# A nanobody against the strands and acidic loop of an acylphosphatase

A lone leucine sits among aspartates and a glutamate in a loop near the C-terminus of the target, an acylphosphatase from Bacteria candidate phyla. Beside this loop, β-strands present a mixture of isoleucines and arginines. The effects described here come from structure prediction, so both poses and outcomes are computed and real binding may differ.

Target sequence: MAMAKARAIVRITGEVQGVGFRNFTVRKARPLGLSGYVQNLRDGSVRAEIEGERDQIEKLLEILKTEGPGQIENLEVIWSDYLDEFTGFGIQM

Starting nanobody: QVQLQESGGGLVQAGGSLRLSCAASGNPFDLILMGWYRQAPGKEREFVAAISNSGYTKYADSVKGRFTISRDNAKNTVYLQMNSLKPEDTAVYYCASLGPRYWGQGTQVTVSS

The predicted pose of the binder on its target:
């Protein structure tokens, strides 16, 4: 019986800061039962670390690509081990 | 690419302590989540501990309370402090990046009774 829980480390580039992207991400992640954070980085990119059911993480990433504000140029995902690090999903400053 | 180099292994008596170090290099995005695994002869490699770049830690049940993982982000170094060592802790210990999966060469830890 394999565990379905996963962790994604995500880097998003493009017109993704100052456009409501982080708030959008939080609003979409929470109903999917996902935990983690989304953060603007100094280089203009956005980082997220997302834990939860693998298929729900994939669903969030698709929503960001197709419905998110701004314009994503690249969304890089590294799949990693679930650590149960986070208790909610929020913006990290 | 990520490169990882362990050090600090050796022979120690049961009840003793060792501190392992892992010098890491690579893109910071690839080094966000780091950890230690170990492999005893004839067994599969098993999880020991993980640490995020924020300092959150997780441990295998078999080492909780005895081992402490830490990191110094300025030096790109991860540590494993191993206390109250037991013969069953004998293994090759591997540093790992846990986002993109990379391994060090391993360092032997041998705990004698």
């Amino acid at each position: 019986m394999a565990m379905a829980k996963a962790r994604a480390i995500v880097r998003i580039t493009g017109e993704v800061q100052g456009v409501g992207f982080r708030n959008f991400t939080v609003r979409k992640a929470r109903p999917l039962g996902l935990s983690g954070y989304v953060q603007n980085l100094r280089d203009g990119s956005v980082r997220a670390e997302i834990e939860g059911e693998r298929d729900q993480i994939e669903k969030l990433l698709e929503i960001l690509k197709t419905e998110g504000p701004g314009q994503i140029e690249n969304l890089e995902v590294i799949w990693s081990d679930y650590l149960d690090e986070f208790t909610g999903f929020g913006i990290q400053m | 690419q990520v490169q990882l180099q362990e050090s600090g292994g050796g022979l120690v008596q049961a009840g003793g302590s060792l501190r392992l170090s892992c010098a890491a290099s690579g893109n910071p995005f690839d080094l966000i989540l780091m950890g230690w695994y170990r492999q005893a002869p004839g067994k599969e490699r098993e999880f020991v501990a993980a640490i995020s770049n924020s300092g959150y830690t997780k441990y295998a049940d078999s080492v909780k309370g005895r081992f402490t993982i830490s990191r110094d982000n300025a030096k790109n170094t991860v540590y494993l402090q191993m206390n109250s060592l037991k013969p069953e802790d004998t293994a090759v210990y591997y540093c790992a990046s846990l986002g993109p999966r990379y391994w060090g060469q391993g360092t032997q830890v041998t705990v004698s009774s």

Numbering is sequential along each chain and follows no antibody scheme. At the start, the binder's CDR1 lies over the strands at target Ile9, Arg11 and Arg47, CDR2 meets the loop from Leu83 to Glu85, and CDR3 runs alongside Ile78 to Asp81. Each step mutates the best design so far, the incumbent, and is compared with it.

## Step 1: Ile32Leu

Ile32Leu, in CDR1, is predicted to boost binding. The isoleucine rests against target Arg47, and the leucine keeps that contact while also reaching Ile9. Moving the branch one carbon outward probably suits this patch better. Binder Tyr56 also gains contact with target Asp84, and Leu32 is carried forward.

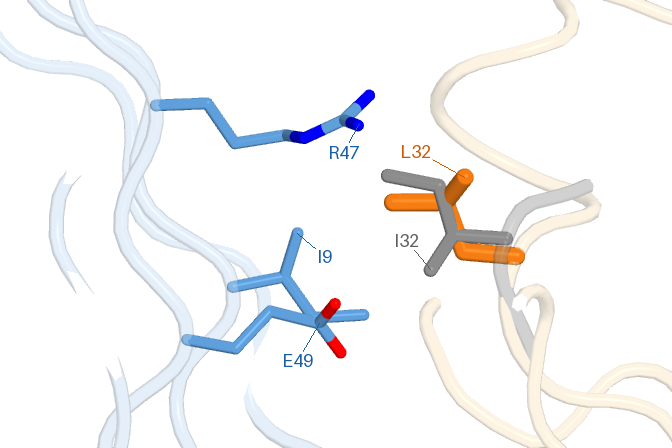
Ile32Leu, with the old side chain in gray, the new one in orange and target Ile9, Arg47 and Glu49 in blue. Only one of the repeated predictions is pictured each time, with dashes for its possible hydrogen bonds; the text follows the consensus of the predictions, so the two can differ.

## Step 2: Leu33Gln

Leu33Gln, also in CDR1, is predicted to diminish binding sharply. The leucine lies against target Arg7, Ile9 and Leu83, whereas the glutamine variant cannot be placed reliably. Burying an amide among these largely hydrocarbon side chains is likely costly. Leu33 stays.

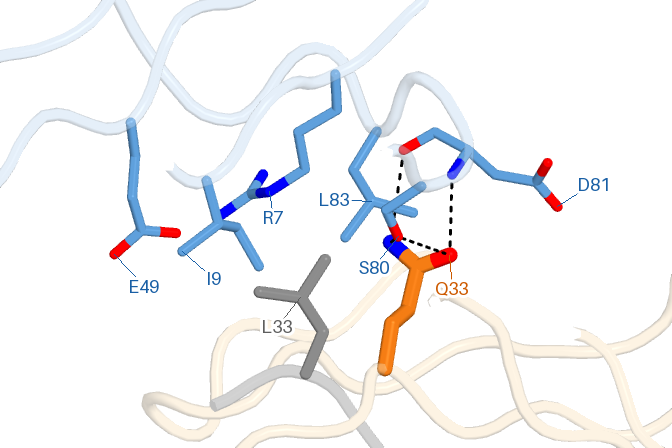
Leu33Gln near target Arg7, Ile9 and Leu83.

## Step 3: Gly99Arg

With Gly99Arg in CDR3, the modelled interaction gets much weaker. The glycine skims target Ile9, Ile78, Trp79 and Ser80, and arginine leaves no credible complex. A backbone passing this close may have little room for a long side chain. The mutation is dropped.

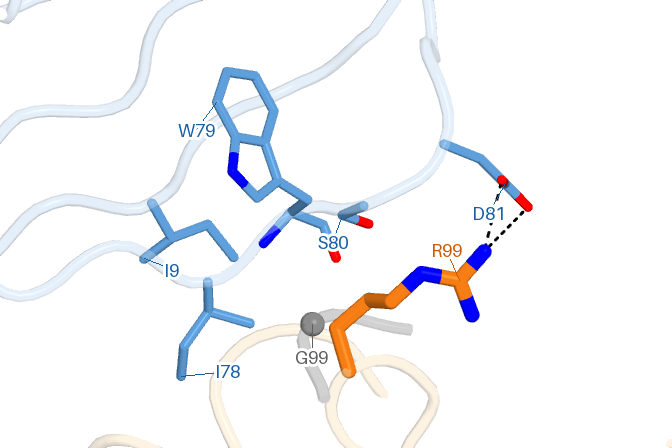
Gly99Arg beside target Ile9 and Ile78 to Asp81.

## Step 4: Ala50Met

Ala50Met, in CDR2, is predicted to be very harmful. The alanine only grazes target Leu83, which might suggest a gap to fill, yet methionine yields no dependable pose. Any space there is probably too small for it, and Ala50 remains.

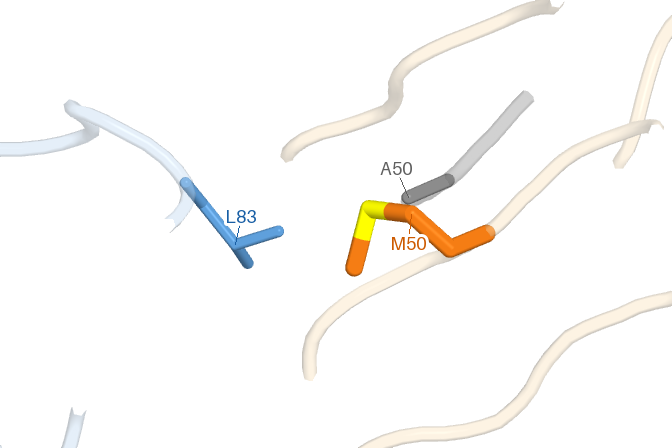
Ala50Met next to target Leu83.

## Step 5: Tyr56Arg

Tyr56Arg, in CDR2, is predicted to diminish binding greatly. The tyrosine lies along target Leu83, Asp84 and Glu85 and hydrogen-bonds to the loop backbone. Arginine looks like a natural partner for these acids, but the model finds no settled placement, and the contacts do not say why. The incumbent stands.

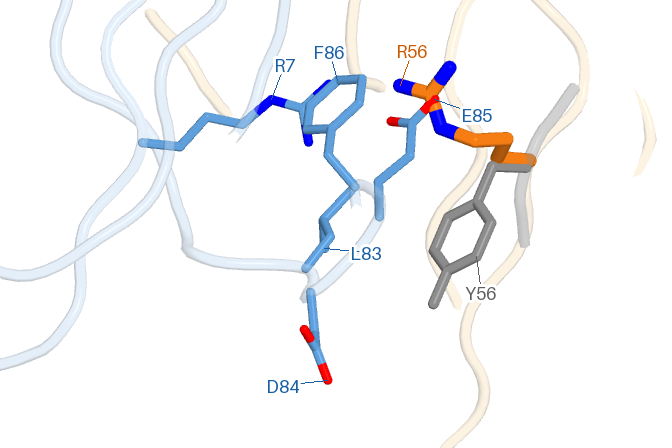
Tyr56Arg laid onto the earlier pose, with target Arg7 and Leu83 to Phe86.

## Step 6: Leu98Gly

The CDR3 mutation Leu98Gly makes the modelled interaction stronger. The leucine's backbone hydrogen bond to target Ser80 goes, and the glycine merely brushes Ile78.

Elsewhere, binder Lys58 gains a hydrogen bond to the backbone of target Tyr82, and Phe29 gains contact with Glu76, although binder Asp30 comes close to that same acid. Binder Leu33 loses target Arg7 and Leu83, and Pro100 loses Ile78. This mixed exchange does not clearly explain the gain, but glycine may let CDR3 settle with less strain. Gly98 joins the incumbent.

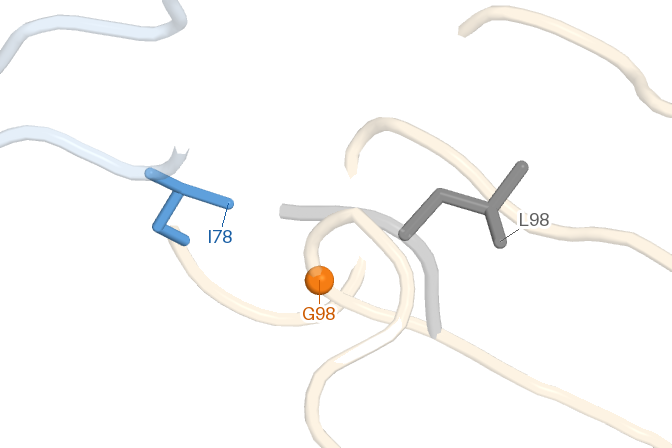
Leu98Gly near target Ile78, with the old binder laid onto the new pose.

## Step 7: Gly98Glu/Gly99Phe

Gly98Glu/Gly99Phe is predicted to be strongly harmful. Both glycines lightly touch the target, at Ile78 and, for Gly99, onward to Asp81. Replacing them leaves the pose uncertain. Added bulk or an acid near target Asp81 could be responsible, and neither mutation is kept.

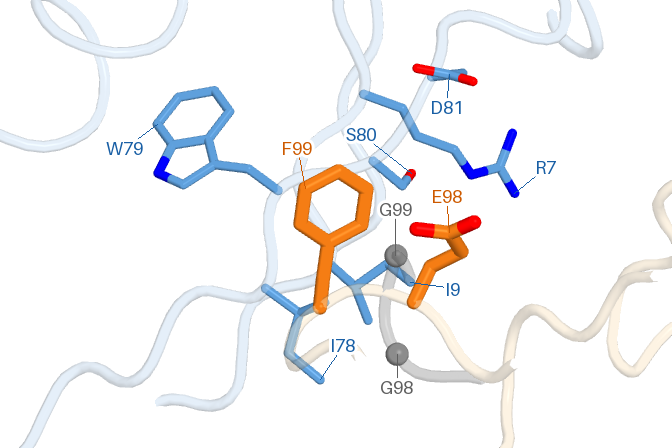
Gly98Glu/Gly99Phe laid onto the earlier pose, with target Arg7, Ile9 and Ile78 to Asp81.

## Step 8: Gly98Leu/Arg101Glu

Under Gly98Leu/Arg101Glu, the modelled interaction weakens greatly. The restored leucine grazes target Ser80 and Asp81. Binder Arg101, which began in a salt bridge with Asp81, by now only skirts target Glu76 to Ile78, and glutamate makes no lasting contact.

Binder Leu33 recovers target Leu83, but the Lys58 bond to Tyr82 and the CDR1 approach to Glu76 disappear. This undoes much of step 6, though the charge reversal may contribute too. The pair is discarded.

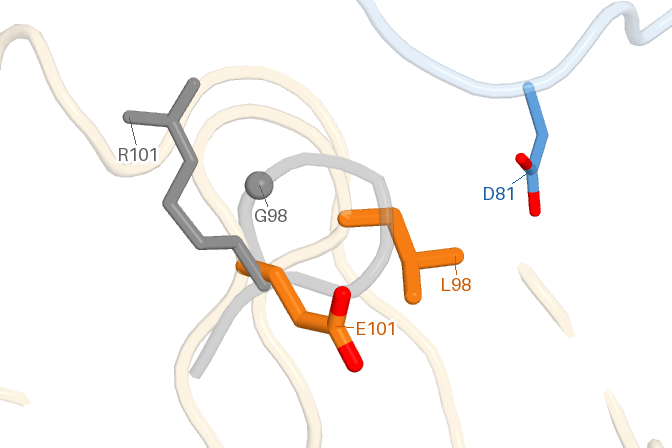
Gly98Leu/Arg101Glu near target Asp81, with the old binder laid onto the new pose.

## Step 9: Asn53Leu/Arg101Glu

Asn53Leu/Arg101Glu is predicted to diminish binding severely. In CDR2, leucine brushes target Arg47 just as asparagine does, while Glu101 again loses the light contact with Glu76 to Ile78. Since both poorly rated pairs share Arg101Glu, repulsion from the target's acids is a plausible cause, though the mutation is never tested alone. The incumbent is unchanged.

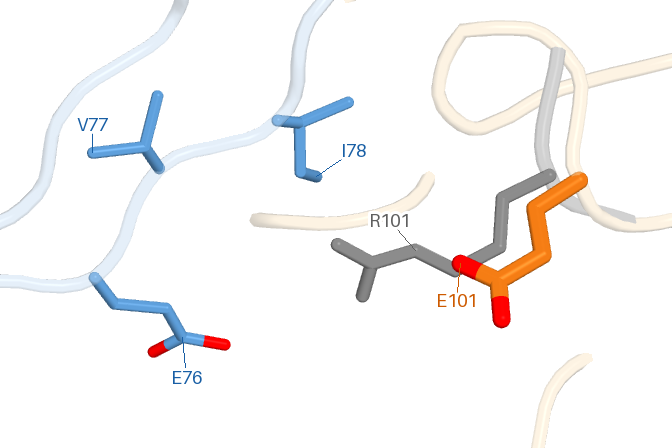
Arg101Glu beside target Glu76, Val77 and Ile78.

## Step 10: Tyr56Val/Gly99Asp

For Tyr56Val/Gly99Asp, the modelled interaction is far weaker, with no trustworthy pose. Valine cannot make the tyrosine's hydrogen bond to the backbone of target Asp84, and aspartate brings charge into the close approach to Ile78 through Asp81. Either could matter, and both are dropped.

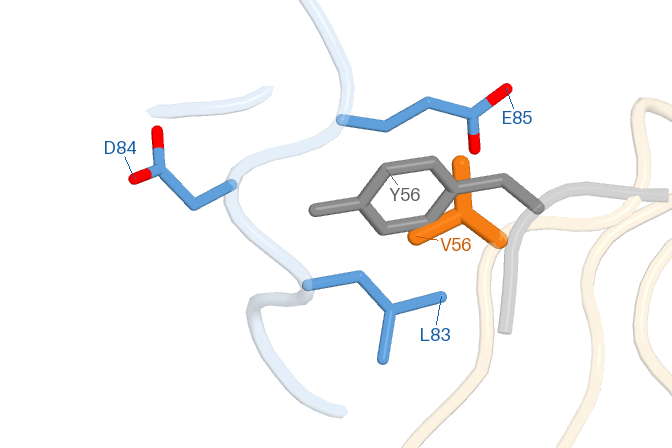
Tyr56Val beside target Leu83, Asp84 and Glu85.

## Step 11: Gly99Gln

Gly99Gln is predicted to be very harmful. The glycine's light contact with target Ile78 to Asp81 gives way to an unresolved complex. Because neutral glutamine fares as poorly as arginine, size seems a likelier problem than charge. Gly99 stays.

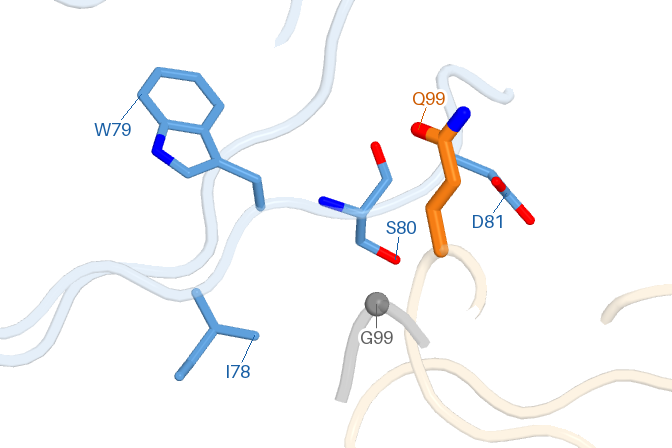
Gly99Gln along target Ile78 to Asp81.

## Step 12: Tyr56Phe/Gly99Phe

Tyr56Phe/Gly99Phe makes the modelled interaction much weaker. Phe56 still covers target Leu83 to Glu85 but lacks the hydroxyl that bonds to the Asp84 backbone. Phe99 leans against Asp81 in place of the glycine's broader, lighter approach. Earlier results cast suspicion on bulk at 99, without isolating it here. Neither mutation is retained.

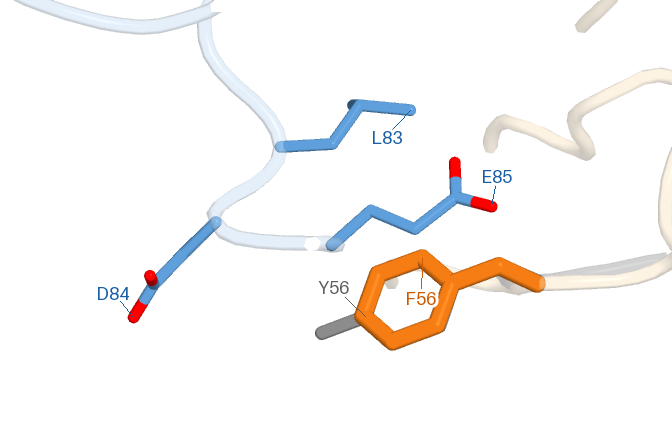
Tyr56Phe beside target Leu83, Asp84 and Glu85.

## Step 13: Lys58Glu/Gly99Leu

Lys58Glu/Gly99Leu is predicted to diminish binding greatly, and the variant has no convincing placement. In CDR2, Lys58 rests on target Leu83 and hydrogen-bonds to the Tyr82 backbone. Glutamate cannot donate such a bond and would face an acidic loop, while leucine probably crowds the strand at Ile78 to Ser80. The incumbent holds.

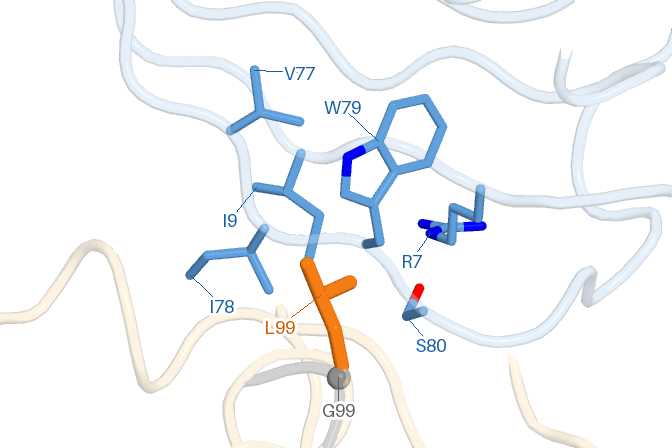
Gly99Leu laid onto the earlier pose, with target Arg7, Ile9 and Val77 to Ser80.

## Step 14: Gly99Ser/Pro100His

Gly99Ser/Pro100His is predicted to be helpful. Serine skims target Ile78 to Ser80 much as glycine does. Where the proline has no steady partner, histidine lies against target Asp81 and hydrogen-bonds to it.

Binder Leu32 regains target Ile9, Leu33 regains Arg7 and Leu83, and binder Asp30 no longer crowds target Glu76. The histidine bond is an appealing explanation, but the two mutations share the credit. Both are carried forward.

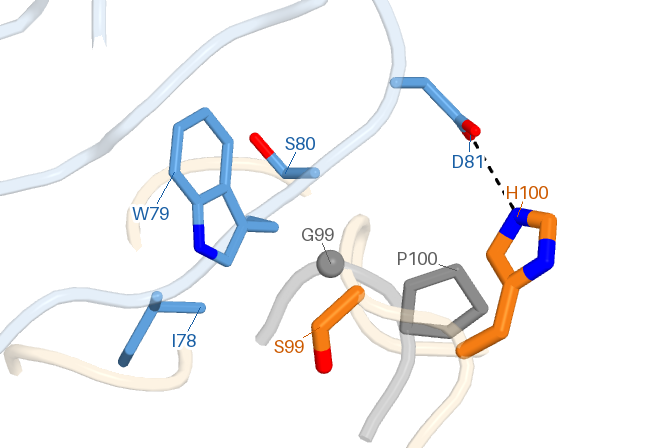
Gly99Ser/Pro100His along target Ile78 to Asp81.

## Step 15: Phe29Tyr/Leu33Val

With Phe29Tyr/Leu33Val in CDR1, the modelled interaction gets stronger. Tyr29 keeps the phenylalanine's contacts with target Ile9, Val10 and Arg11 but trades Glu76 and Ile78 for Arg47, with which it forms a hydrogen bond. Val33 preserves contact with Arg7 and Leu83, consistent with that position favoring a nonpolar side chain. Their separate contributions are unknown, and both enter the incumbent.

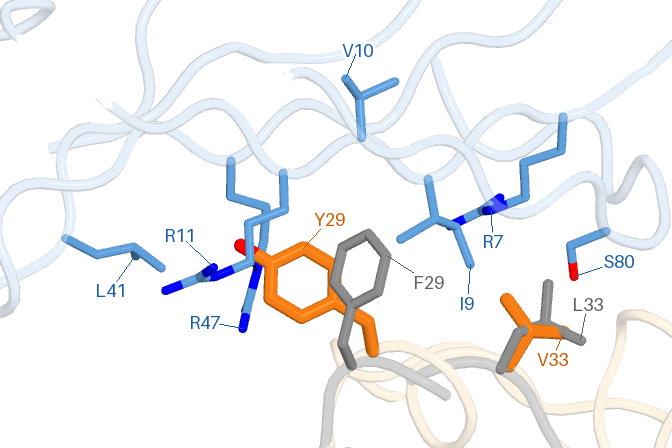
Phe29Tyr/Leu33Val with target Arg7, Ile9, Val10, Arg11 and Arg47.

## Step 16: Ser54Asn/Tyr56Glu

Ser54Asn/Tyr56Glu is predicted to be severely harmful. In the incumbent, Ser54 hydrogen-bonds to target Glu85 and Tyr56 to the Asp84 backbone, but the variant cannot be positioned with confidence. Glutamate beside these acids is likely repelled, and asparagine may not reproduce the serine's geometry. The pair is set aside.

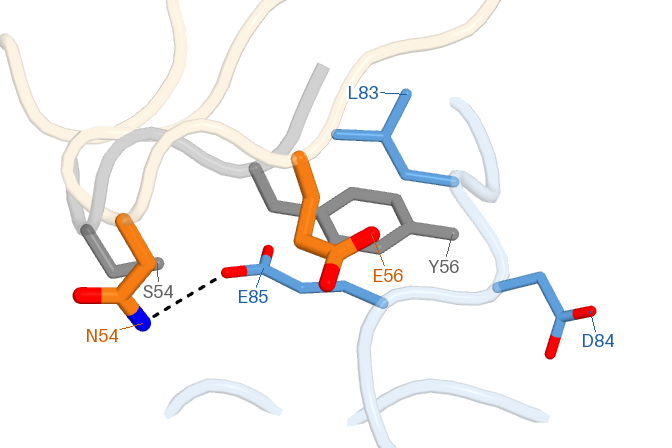
Ser54Asn/Tyr56Glu beside target Leu83, Asp84 and Glu85.

## Step 17: Tyr29Phe/Gly98Leu

The double reversion Tyr29Phe/Gly98Leu is predicted to diminish binding sharply. The pose shifts, and Phe29 holds none of the tyrosine's contacts. Gly98 by now makes backbone hydrogen bonds with target Ser80 and Asp81, whereas leucine bonds only to Asp81.

Binder Leu31 moves onto target Ile78, and Val33 onto Ser80 and Asp81. Meanwhile Leu32 leaves Ile9 and Arg47, and framework Tyr37 loses its bond to Asp81. The new contacts apparently do not compensate, so Tyr29 and Gly98 remain.

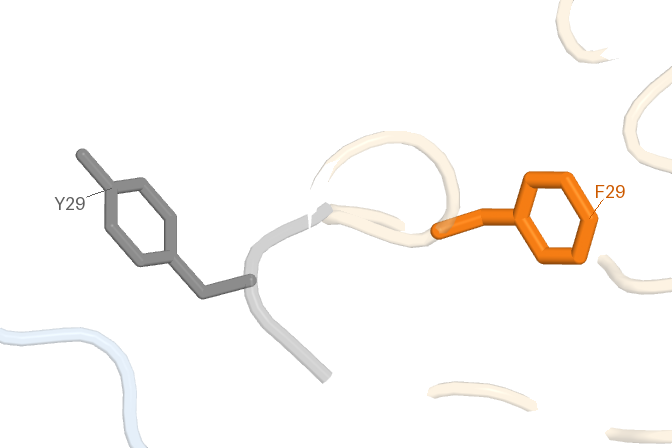
Tyr29Phe, with the old binder laid onto the new pose and no target residue close enough to draw.

## Step 18: Tyr56Gly

Tyr56Gly is predicted to be harmless, leaving binding about the same. Glycine only grazes target Leu83 and Glu85, and the bond to the Asp84 backbone is gone. Binder Tyr29 also loses target Val10, and Val33 loses Leu83. Despite its extensive contact, the ring appears dispensable in this design. With no gain, the incumbent stays.

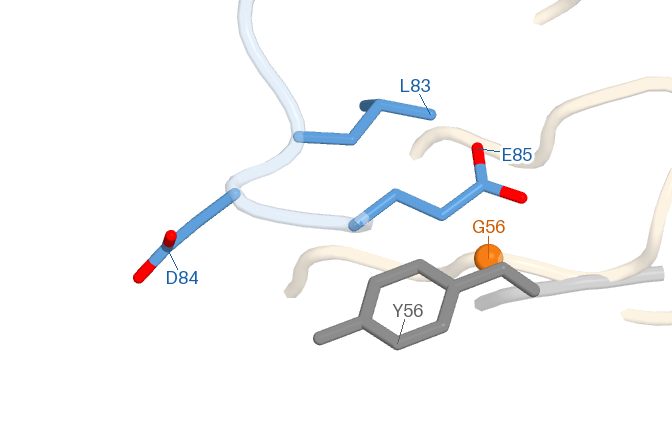
Tyr56Gly beside target Leu83, Asp84 and Glu85.

## Step 19: Tyr56His

With Tyr56His, the modelled interaction is essentially unchanged. Histidine lies against target Leu83 and Glu85 and bonds to the backbone of Leu83 instead of Asp84, while binder Tyr29 loses target Val10. The smaller polar ring seems an adequate substitute, but Tyr56 is retained.

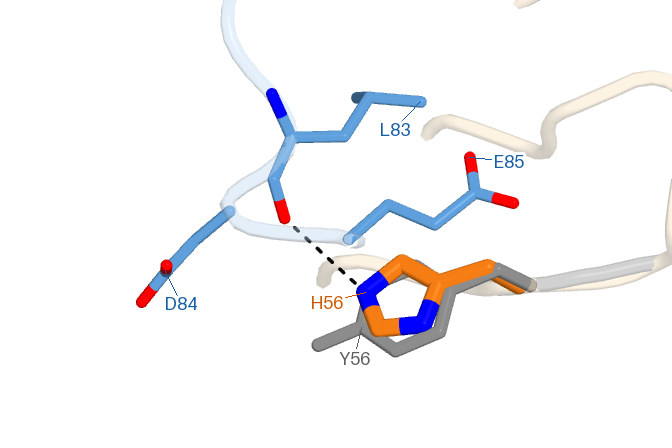
Tyr56His beside target Leu83, Asp84 and Glu85.

## The resulting design

The best design is the one from step 15, carrying Phe29Tyr/Ile32Leu/Leu33Val/Leu98Gly/Gly99Ser/Pro100His. It is predicted to bind far better than the starting nanobody, and its interface is modelled with confidence.

Final sequence: QVQLQESGGGLVQAGGSLRLSCAASGNPYDLLVMGWYRQAPGKEREFVAAISNSGYTKYADSVKGRFTISRDNAKNTVYLQMNSLKPEDTAVYYCASGSHRYWGQGTQVTVSS

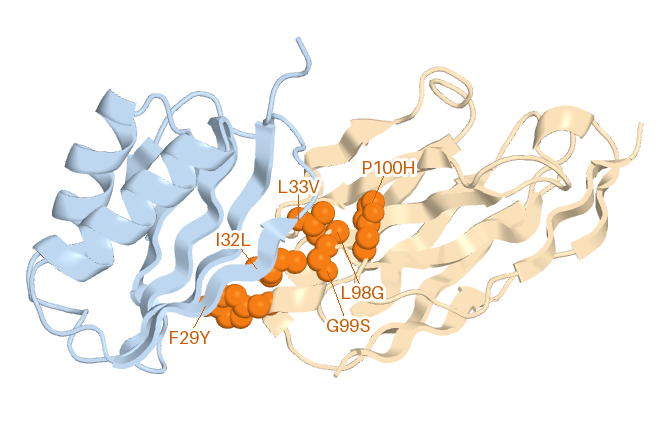
The whole final complex, with the target pale blue, the binder pale orange and side chains that differ from the start as orange spheres.

## What this target wants from a binder

Over the strands, the predictions favor hydrophobic cover with a well-placed polar group. Binder Tyr29 spans target Ile9 to Arg11 and bonds to Arg47, Leu32 bridges Ile9 and Arg47, and valine or leucine at 33 meets Arg7 and Leu83.

Along target Ile78 to Asp81, they favor a slim CDR3, with glycine at 98 offering backbone hydrogen bonds and glycine or serine at 99. Around the acidic loop, the favored design supplies hydrogen-bond donors: binder Tyr37 and His100 to target Asp81, Ser52 and Ser54 to Glu85, and Lys58 to the Tyr82 backbone. Position 56 accepts tyrosine, histidine or glycine about equally.

The predictions argue against large side chains at 99, methionine at 50, glutamine at 33 and arginine at 56. Every variant that adds an acid to CDR2 or CDR3 also fares poorly, although each carries a second mutation, so that caution is less certain.